# Substitutions in a minibinder against DNA phosphorothioation-associated protein 4

The binder covered a largely helical surface of DNA phosphorothioation-associated protein 4 from Gammaproteobacteria, where aromatic and aliphatic side chains lay among charged residues and loops. All structures and binding effects described here were computed, and none was measured experimentally.

Target sequence: MGSLDGKRVRRPVEYDDLLNSLVREEKIFSTLKNALVFAASVGYKKQIKLEFKESSEPIKLPVFDRDQDIPFMYALALAETDDIKMMREDQFDQVIQIFEEYAHGGLSFIKSVYDPASSVQSLEQLVSEYNNSSDEVSDIFNELFG

Starting binder sequence: MKKKKDKKKDKDKDEYISYWLLHVLRGDAQGDIAKKVLKQFKKNEDELGDIDELDIAIKMLEKLFENVKEFKERLR

Structure prediction before any mutation:
Amino acid sequence: MGSLDGKRVRRPVEYDDLLNSLVREEKIFSTLKNALVFAASVGYKKQIKLEFKESSEPIKLPVFDRDQDIPFMYALALAETDDIKMMREDQFDQVIQIFEEYAHGGLSFIKSVYDPASSVQSLEQLVSEYNNSSDEVSDIFNELFG
Amino acid sequence: MKKKKDKKKDKDKDEYISYWLLHVLRGDAQGDIAKKVLKQFKKNEDELGDIDELDIAIKMLEKLFENVKEFKERLR
């Protein structure tokens, strides 16, 4: 396996103010990386994937390895493409792009509900829209590893 | 303007709400991701033959399962 050092994860400049509010001002997320991982999860759940060209300072990929979020990035790409070849290291630029675009989609949705004057309460609206899909995953995981 | 009284207590409560919100939203969304990943692994198990790729796949499933388990615990 080669090294993934030197790779970076972009973020859309359009959402710098939102990210600053979520991370630095209201401390909803402890780090920018955690906010982006959350946003990518929301984007996938809502099926909002958005390209962007204008980006702010990128995040070095090893930052994502501290919380084992690189496996999540692979999982997201695999779920999006239905192509097991996404697990290959030479496909990782596309893995990053899929993550960036789902994070962008998630940020657009979060922006539509987020109110910094009532930060936690405004985000609670997202909870009411989730379903209970986790039981099937637990059963399959226990079959494979139980 | 919030007075200084109970500042530490209010901060701890806000942290719990943010932590709970993160786990519920992340866990539910990642449950959907995990389902598609597991179906792909089962469909393509012959293509997972390299041990290095298998180690990555196992770590990916362990992370997703951990997140899904936390999500279920937070719904109680």

The 76-residue binder met this surface with two helices. Each variant was made from, and compared with, the incumbent, meaning the best design up to that point. Substituted positions always belong to the binder.

## 1. K72T

K72, on helix 2, rested against target S134 and formed a salt bridge with target D135. With threonine there, predicted binding was essentially unchanged, and the starting design remained the incumbent. T72 made no lasting contact, which suggested that the salt bridge was dispensable, although new contacts elsewhere may have compensated.

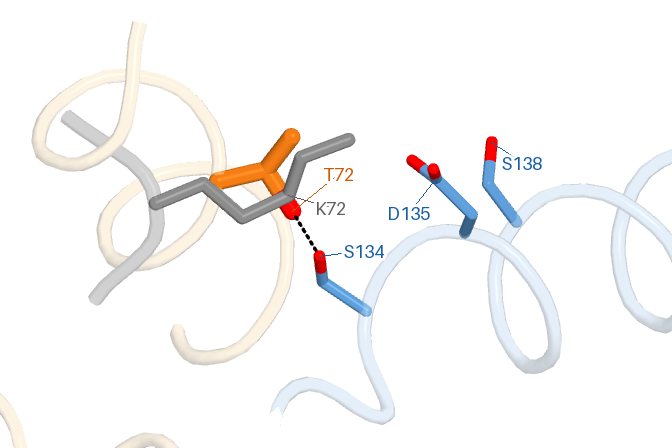
K72T is shown beside target S134, D135 and S138, with the old side chain gray, the new one orange and target residues blue. Here and below, any dashes link polar atoms that lie close in one sampled model; some don't hold up in repeat predictions, and the text doesn't count them.

## 2. I33Y

I33, on helix 1, nestled among target Y44, F72, A75 and L76. The tyrosine variant was a poorer predicted binder and was discarded. Its placement on the target was uncertain, so its contacts could not be read. Plausibly, the large ring and polar hydroxyl fitted this hydrophobic site less well than isoleucine.

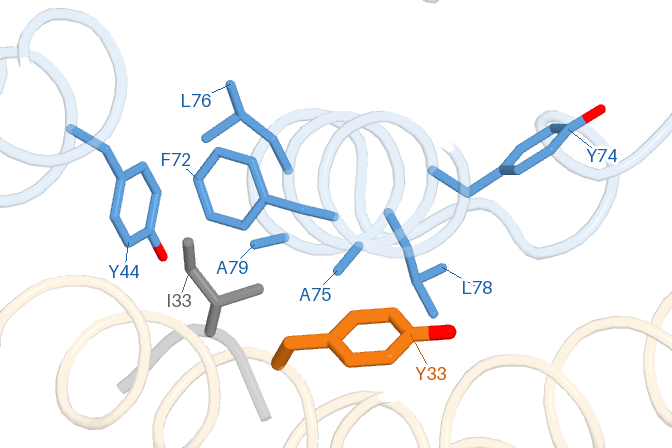
I33Y is shown among target Y44, F72, A75, L76 and their neighbors.

## 3. K72Q

Glutamine replaced the lysine that touched target S134 and paired with target D135. The substitution was predicted to be neutral and was not kept. Q72 hydrogen-bonded to target S138 and the backbone of S134. Since lysine, threonine and glutamine fared alike, neither charge nor hydrogen bonding seemed decisive here.

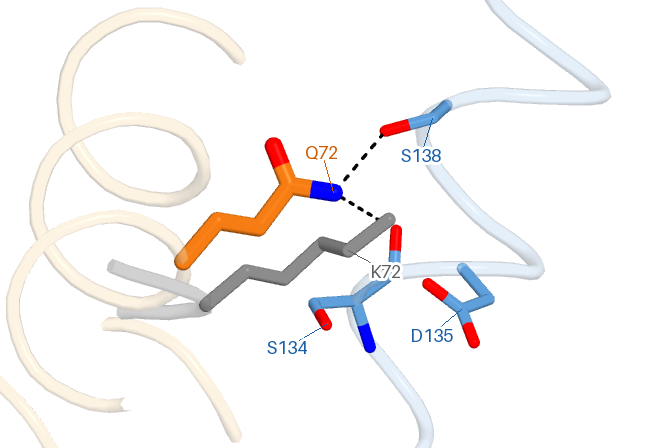
K72Q is shown with target S134, D135 and S138.

## 4. I17S

I17, on helix 1, leaned on target V120. Serine left the modelled interaction about as strong as before, and the incumbent stayed. S17 had no persistent partner, implying that this isolated hydrophobic contact contributed little.

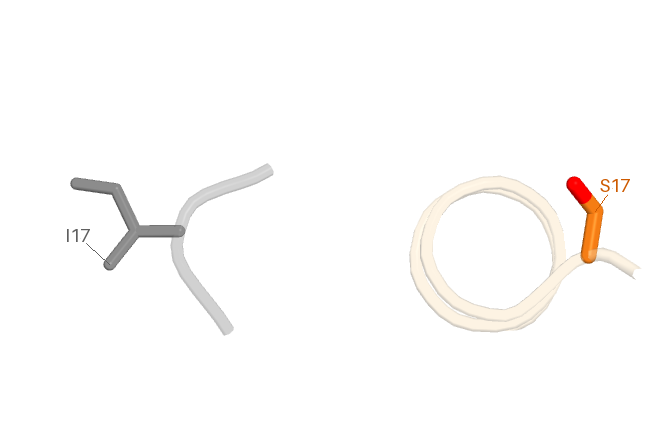
I17S is shown with the old binder laid onto the new pose and no target residue near enough to draw.

## 5. M60I

M60, on helix 2, lay against target P71, Y74, A75 and M87. Predicted binding improved, and the variant became the incumbent. I60 touched the same four residues, while binder Q40 gained hydrogen bonds to the target backbone at L78 and D83. A shorter, less flexible hydrophobic side chain may have seated the helices more favorably.

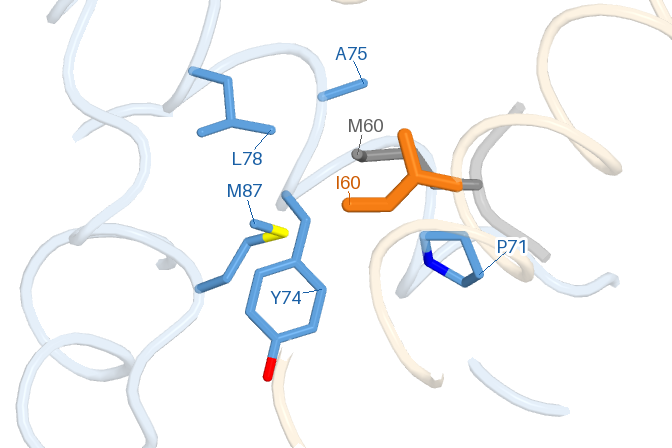
M60I is shown among target P71, Y74, A75, L78 and M87.

## 6. F41K

In the incumbent, F41 on helix 1 contacted target L78 and M87. The modelled interaction became much weaker with lysine, which was rejected. K41 met target L144 instead, and the binder shifted, changing contacts further along the helix. A charged side chain was probably a poor replacement for a ring covering nonpolar surface.

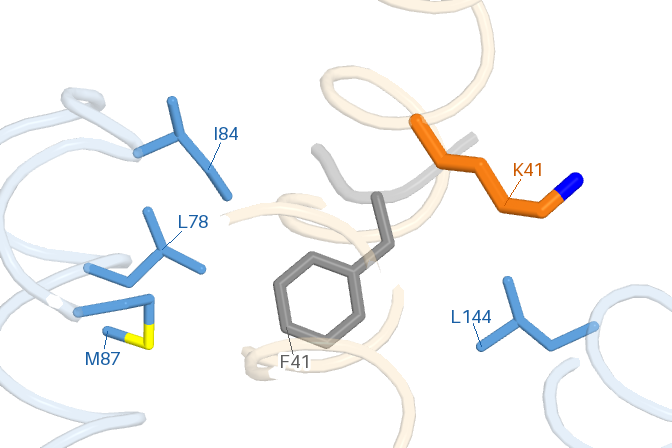
F41K is shown with target L78, I84, M87 and L144.

## 7. K59I

K59, on helix 2, only grazed target P71. Isoleucine was predicted to be neutral, so lysine stayed. I59 made fuller contact with that proline, but the added hydrophobic contact apparently offered little.

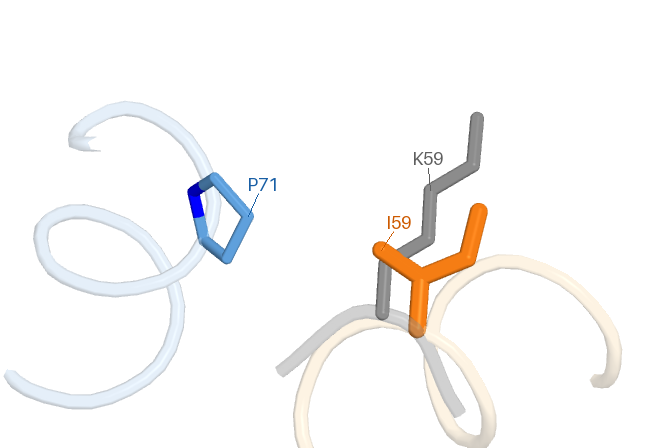
K59I is shown next to target P71.

## 8. F71L

Binder F71, on helix 2, lay against target Y130 and S134. Predicted binding was about the same with leucine, and the incumbent stood. The smaller L71 kept neither contact, suggesting that the interface depended little on this ring.

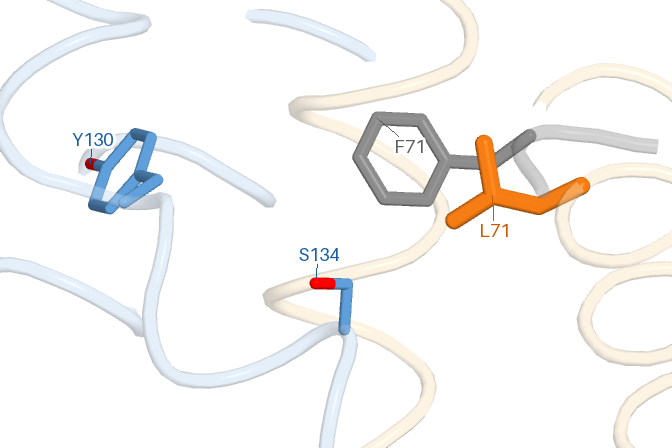
F71L is shown with target Y130 and S134.

## 9. N44K

Binder N44, on helix 1, touched target I84. The lysine variant was a better predicted binder, making M60I+N44K the incumbent. K44 formed a salt bridge with target D82 and a hydrogen bond to its backbone. A long, positive side chain likely suited this acidic loop. The binder also shifted, and its R26 reached the backbone of target D67, so the benefit may not have been purely local.

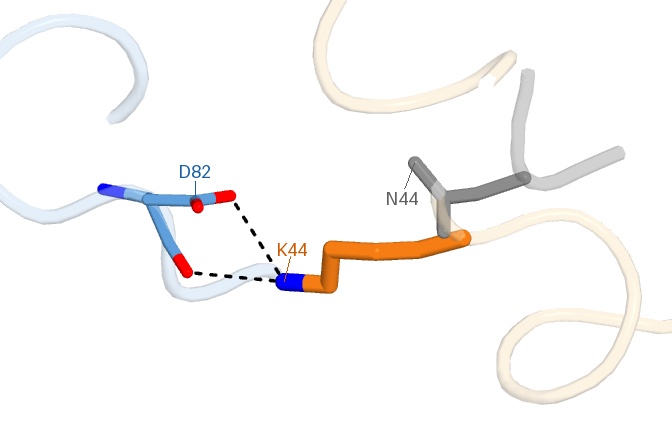
N44K is shown beside target D82, with the old binder laid onto the new pose.

## 10. Q30M

Q30, on helix 1, rested on target F72. Methionine sharply reduced predicted binding and was dropped. M30 still touched the same ring, so the local contacts did not explain the result. Elsewhere, binder L38 lost target L144 and binder Q40 lost its hydrogen bond to the backbone of target A79, hinting at a wider disturbance.

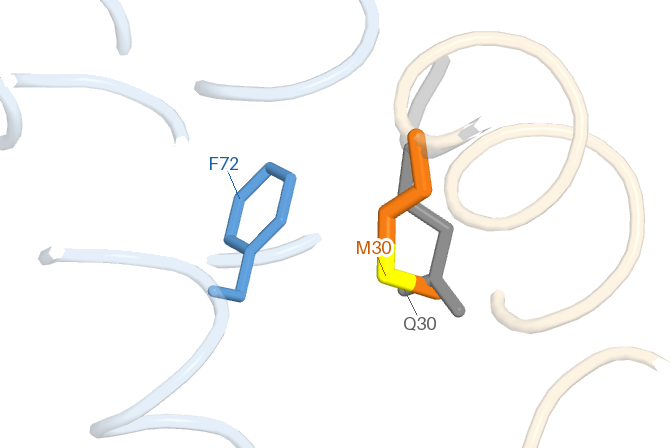
Q30M is shown against target F72.

## 11. K36E

K36, on helix 1, contacted target A79. Reversing its charge was predicted to be deleterious, and lysine was retained. E36 kept that contact, but binder R26 and D28 each lost a hydrogen bond to the target backbone. One possible cause was repulsion from target D82, which had paired with K36 in the starting design.

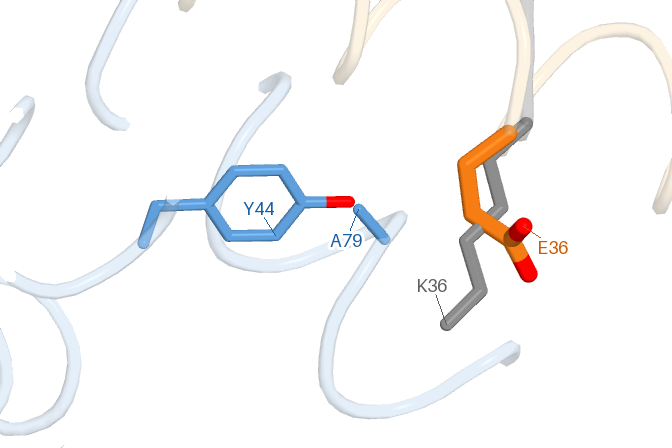
K36E is shown with target Y44 and A79.

## 12. V37S

Binder V37, on helix 1, sat against target L78 and A79. The serine variant was a far poorer predicted binder and was set aside. S37 merely brushed target A79, and binder I33 lost its contact with target F72. The smaller, polar side chain probably left this hydrophobic patch underfilled.

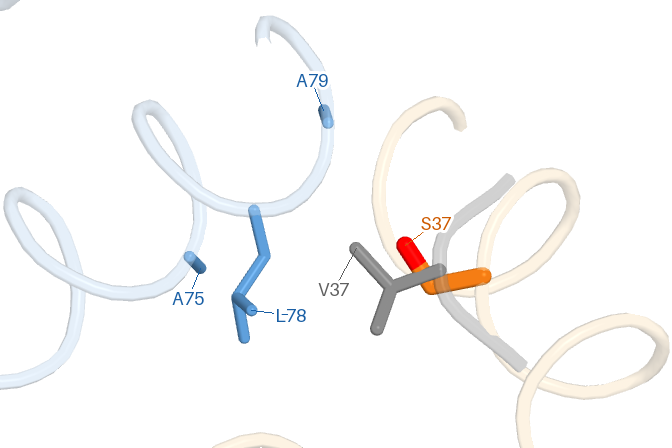
V37S is shown beside target A75, L78 and A79.

## 13. K39Y

K39, on helix 1, had no consistent contact with the target. Tyrosine left predicted binding effectively unchanged and was not carried forward. Y39 reached target I140 and L144, but, as at binder position 59, covering more hydrophobic surface did not seem sufficient for a gain.

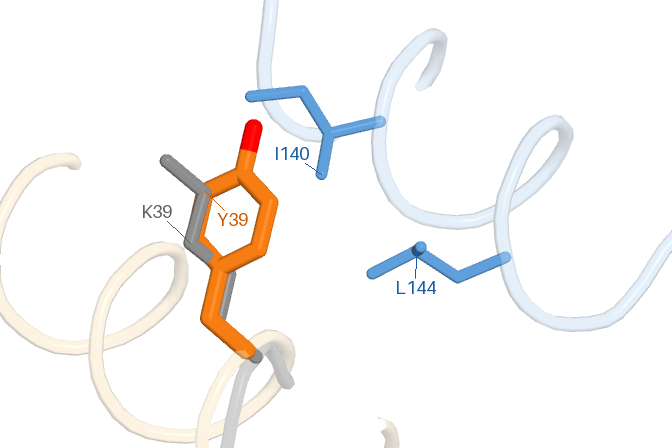
K39Y is shown with target I140 and L144.

## 14. D28Y

D28, on helix 1, formed a salt bridge with target K45, touched target Y130 and N132, and hydrogen-bonded to the target loop at N132 and S133. Tyrosine was predicted to be strongly deleterious, so aspartate stayed. Y28 lay against target Y130 and N131 without any of those polar bonds. Ring packing apparently could not replace a compact acid that engaged both a positive charge and the loop backbone.

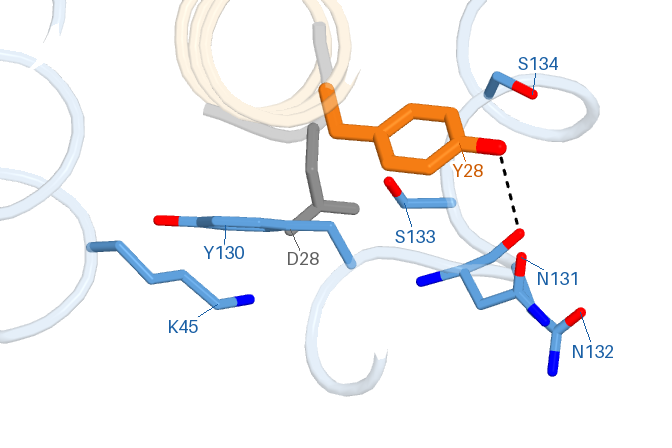
D28Y is shown with target K45 and the stretch from Y130 to S134.

## 15. F65Y

F65, on helix 2, contacted target V137 and F141. The modelled interaction grew stronger with tyrosine, and the substitution joined the incumbent. Y65 lay against target S138 and F141 and hydrogen-bonded to target N142. The likely advantage was a hydroxyl that found a polar partner while the ring preserved aromatic packing.

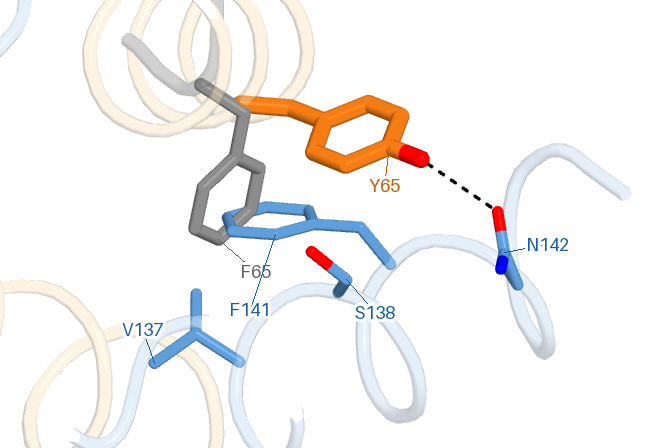
F65Y is shown among target V137, S138, F141 and N142.

## 16. K5Y

K5, in a loop near the binder's N terminus, had no stable target partner. Predicted binding was reduced with tyrosine, and the incumbent was kept. Y5 had no stable partner either, so the contacts offered no explanation.

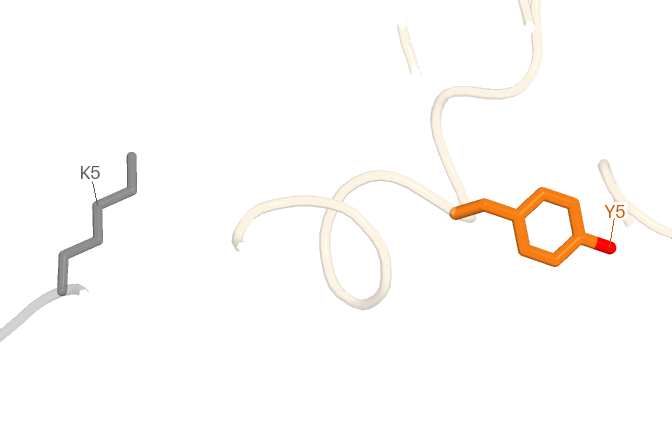
K5Y is shown with the old binder laid onto the new pose and no target residue within drawing range.

## The final design and what the target favored

The best design overall was M60I+N44K+F65Y. It was a far better predicted binder than the starting design, and its interface was modelled with confidence.

Final binder sequence: MKKKKDKKKDKDKDEYISYWLLHVLRGDAQGDIAKKVLKQFKKKEDELGDIDELDIAIKILEKLYENVKEFKERLR

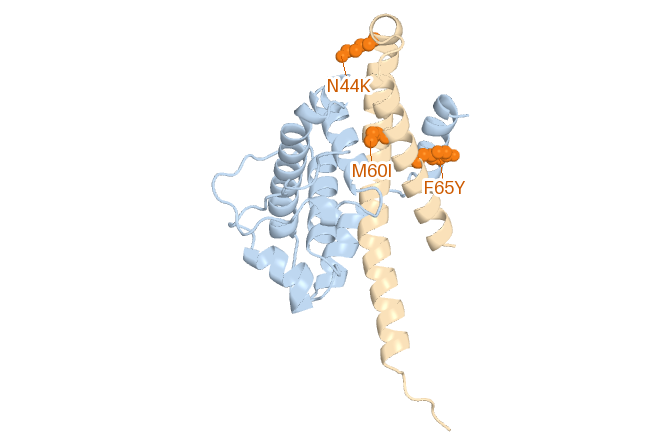
The whole final complex is shown with the target pale blue, the binder pale orange and side chains that differ from the start as orange spheres.

The predictions favored well-fitted hydrophobic side chains over the target region from P71 to M87: isoleucine at binder positions 33 and 60, valine at 37 and phenylalanine at 41. Around these, they favored polar groups with specific partners: aspartate at 28 for target K45 and S133, lysine at 44 for target D82, and tyrosine at 65 for target N142, with its ring against target F141. They also preferred glutamine to methionine at binder position 30 and lysine to tyrosine at 5, for unclear reasons.

The changes to avoid, according to the predictions, were charge or small polar groups in the hydrophobic center, a bulky tyrosine at binder position 33, an acid at 36 and loss of the polar network at 28. Binder positions 17, 39, 59, 71 and 72 tolerated the substitutions tried, and contacts gained or lost there made little difference to predicted binding.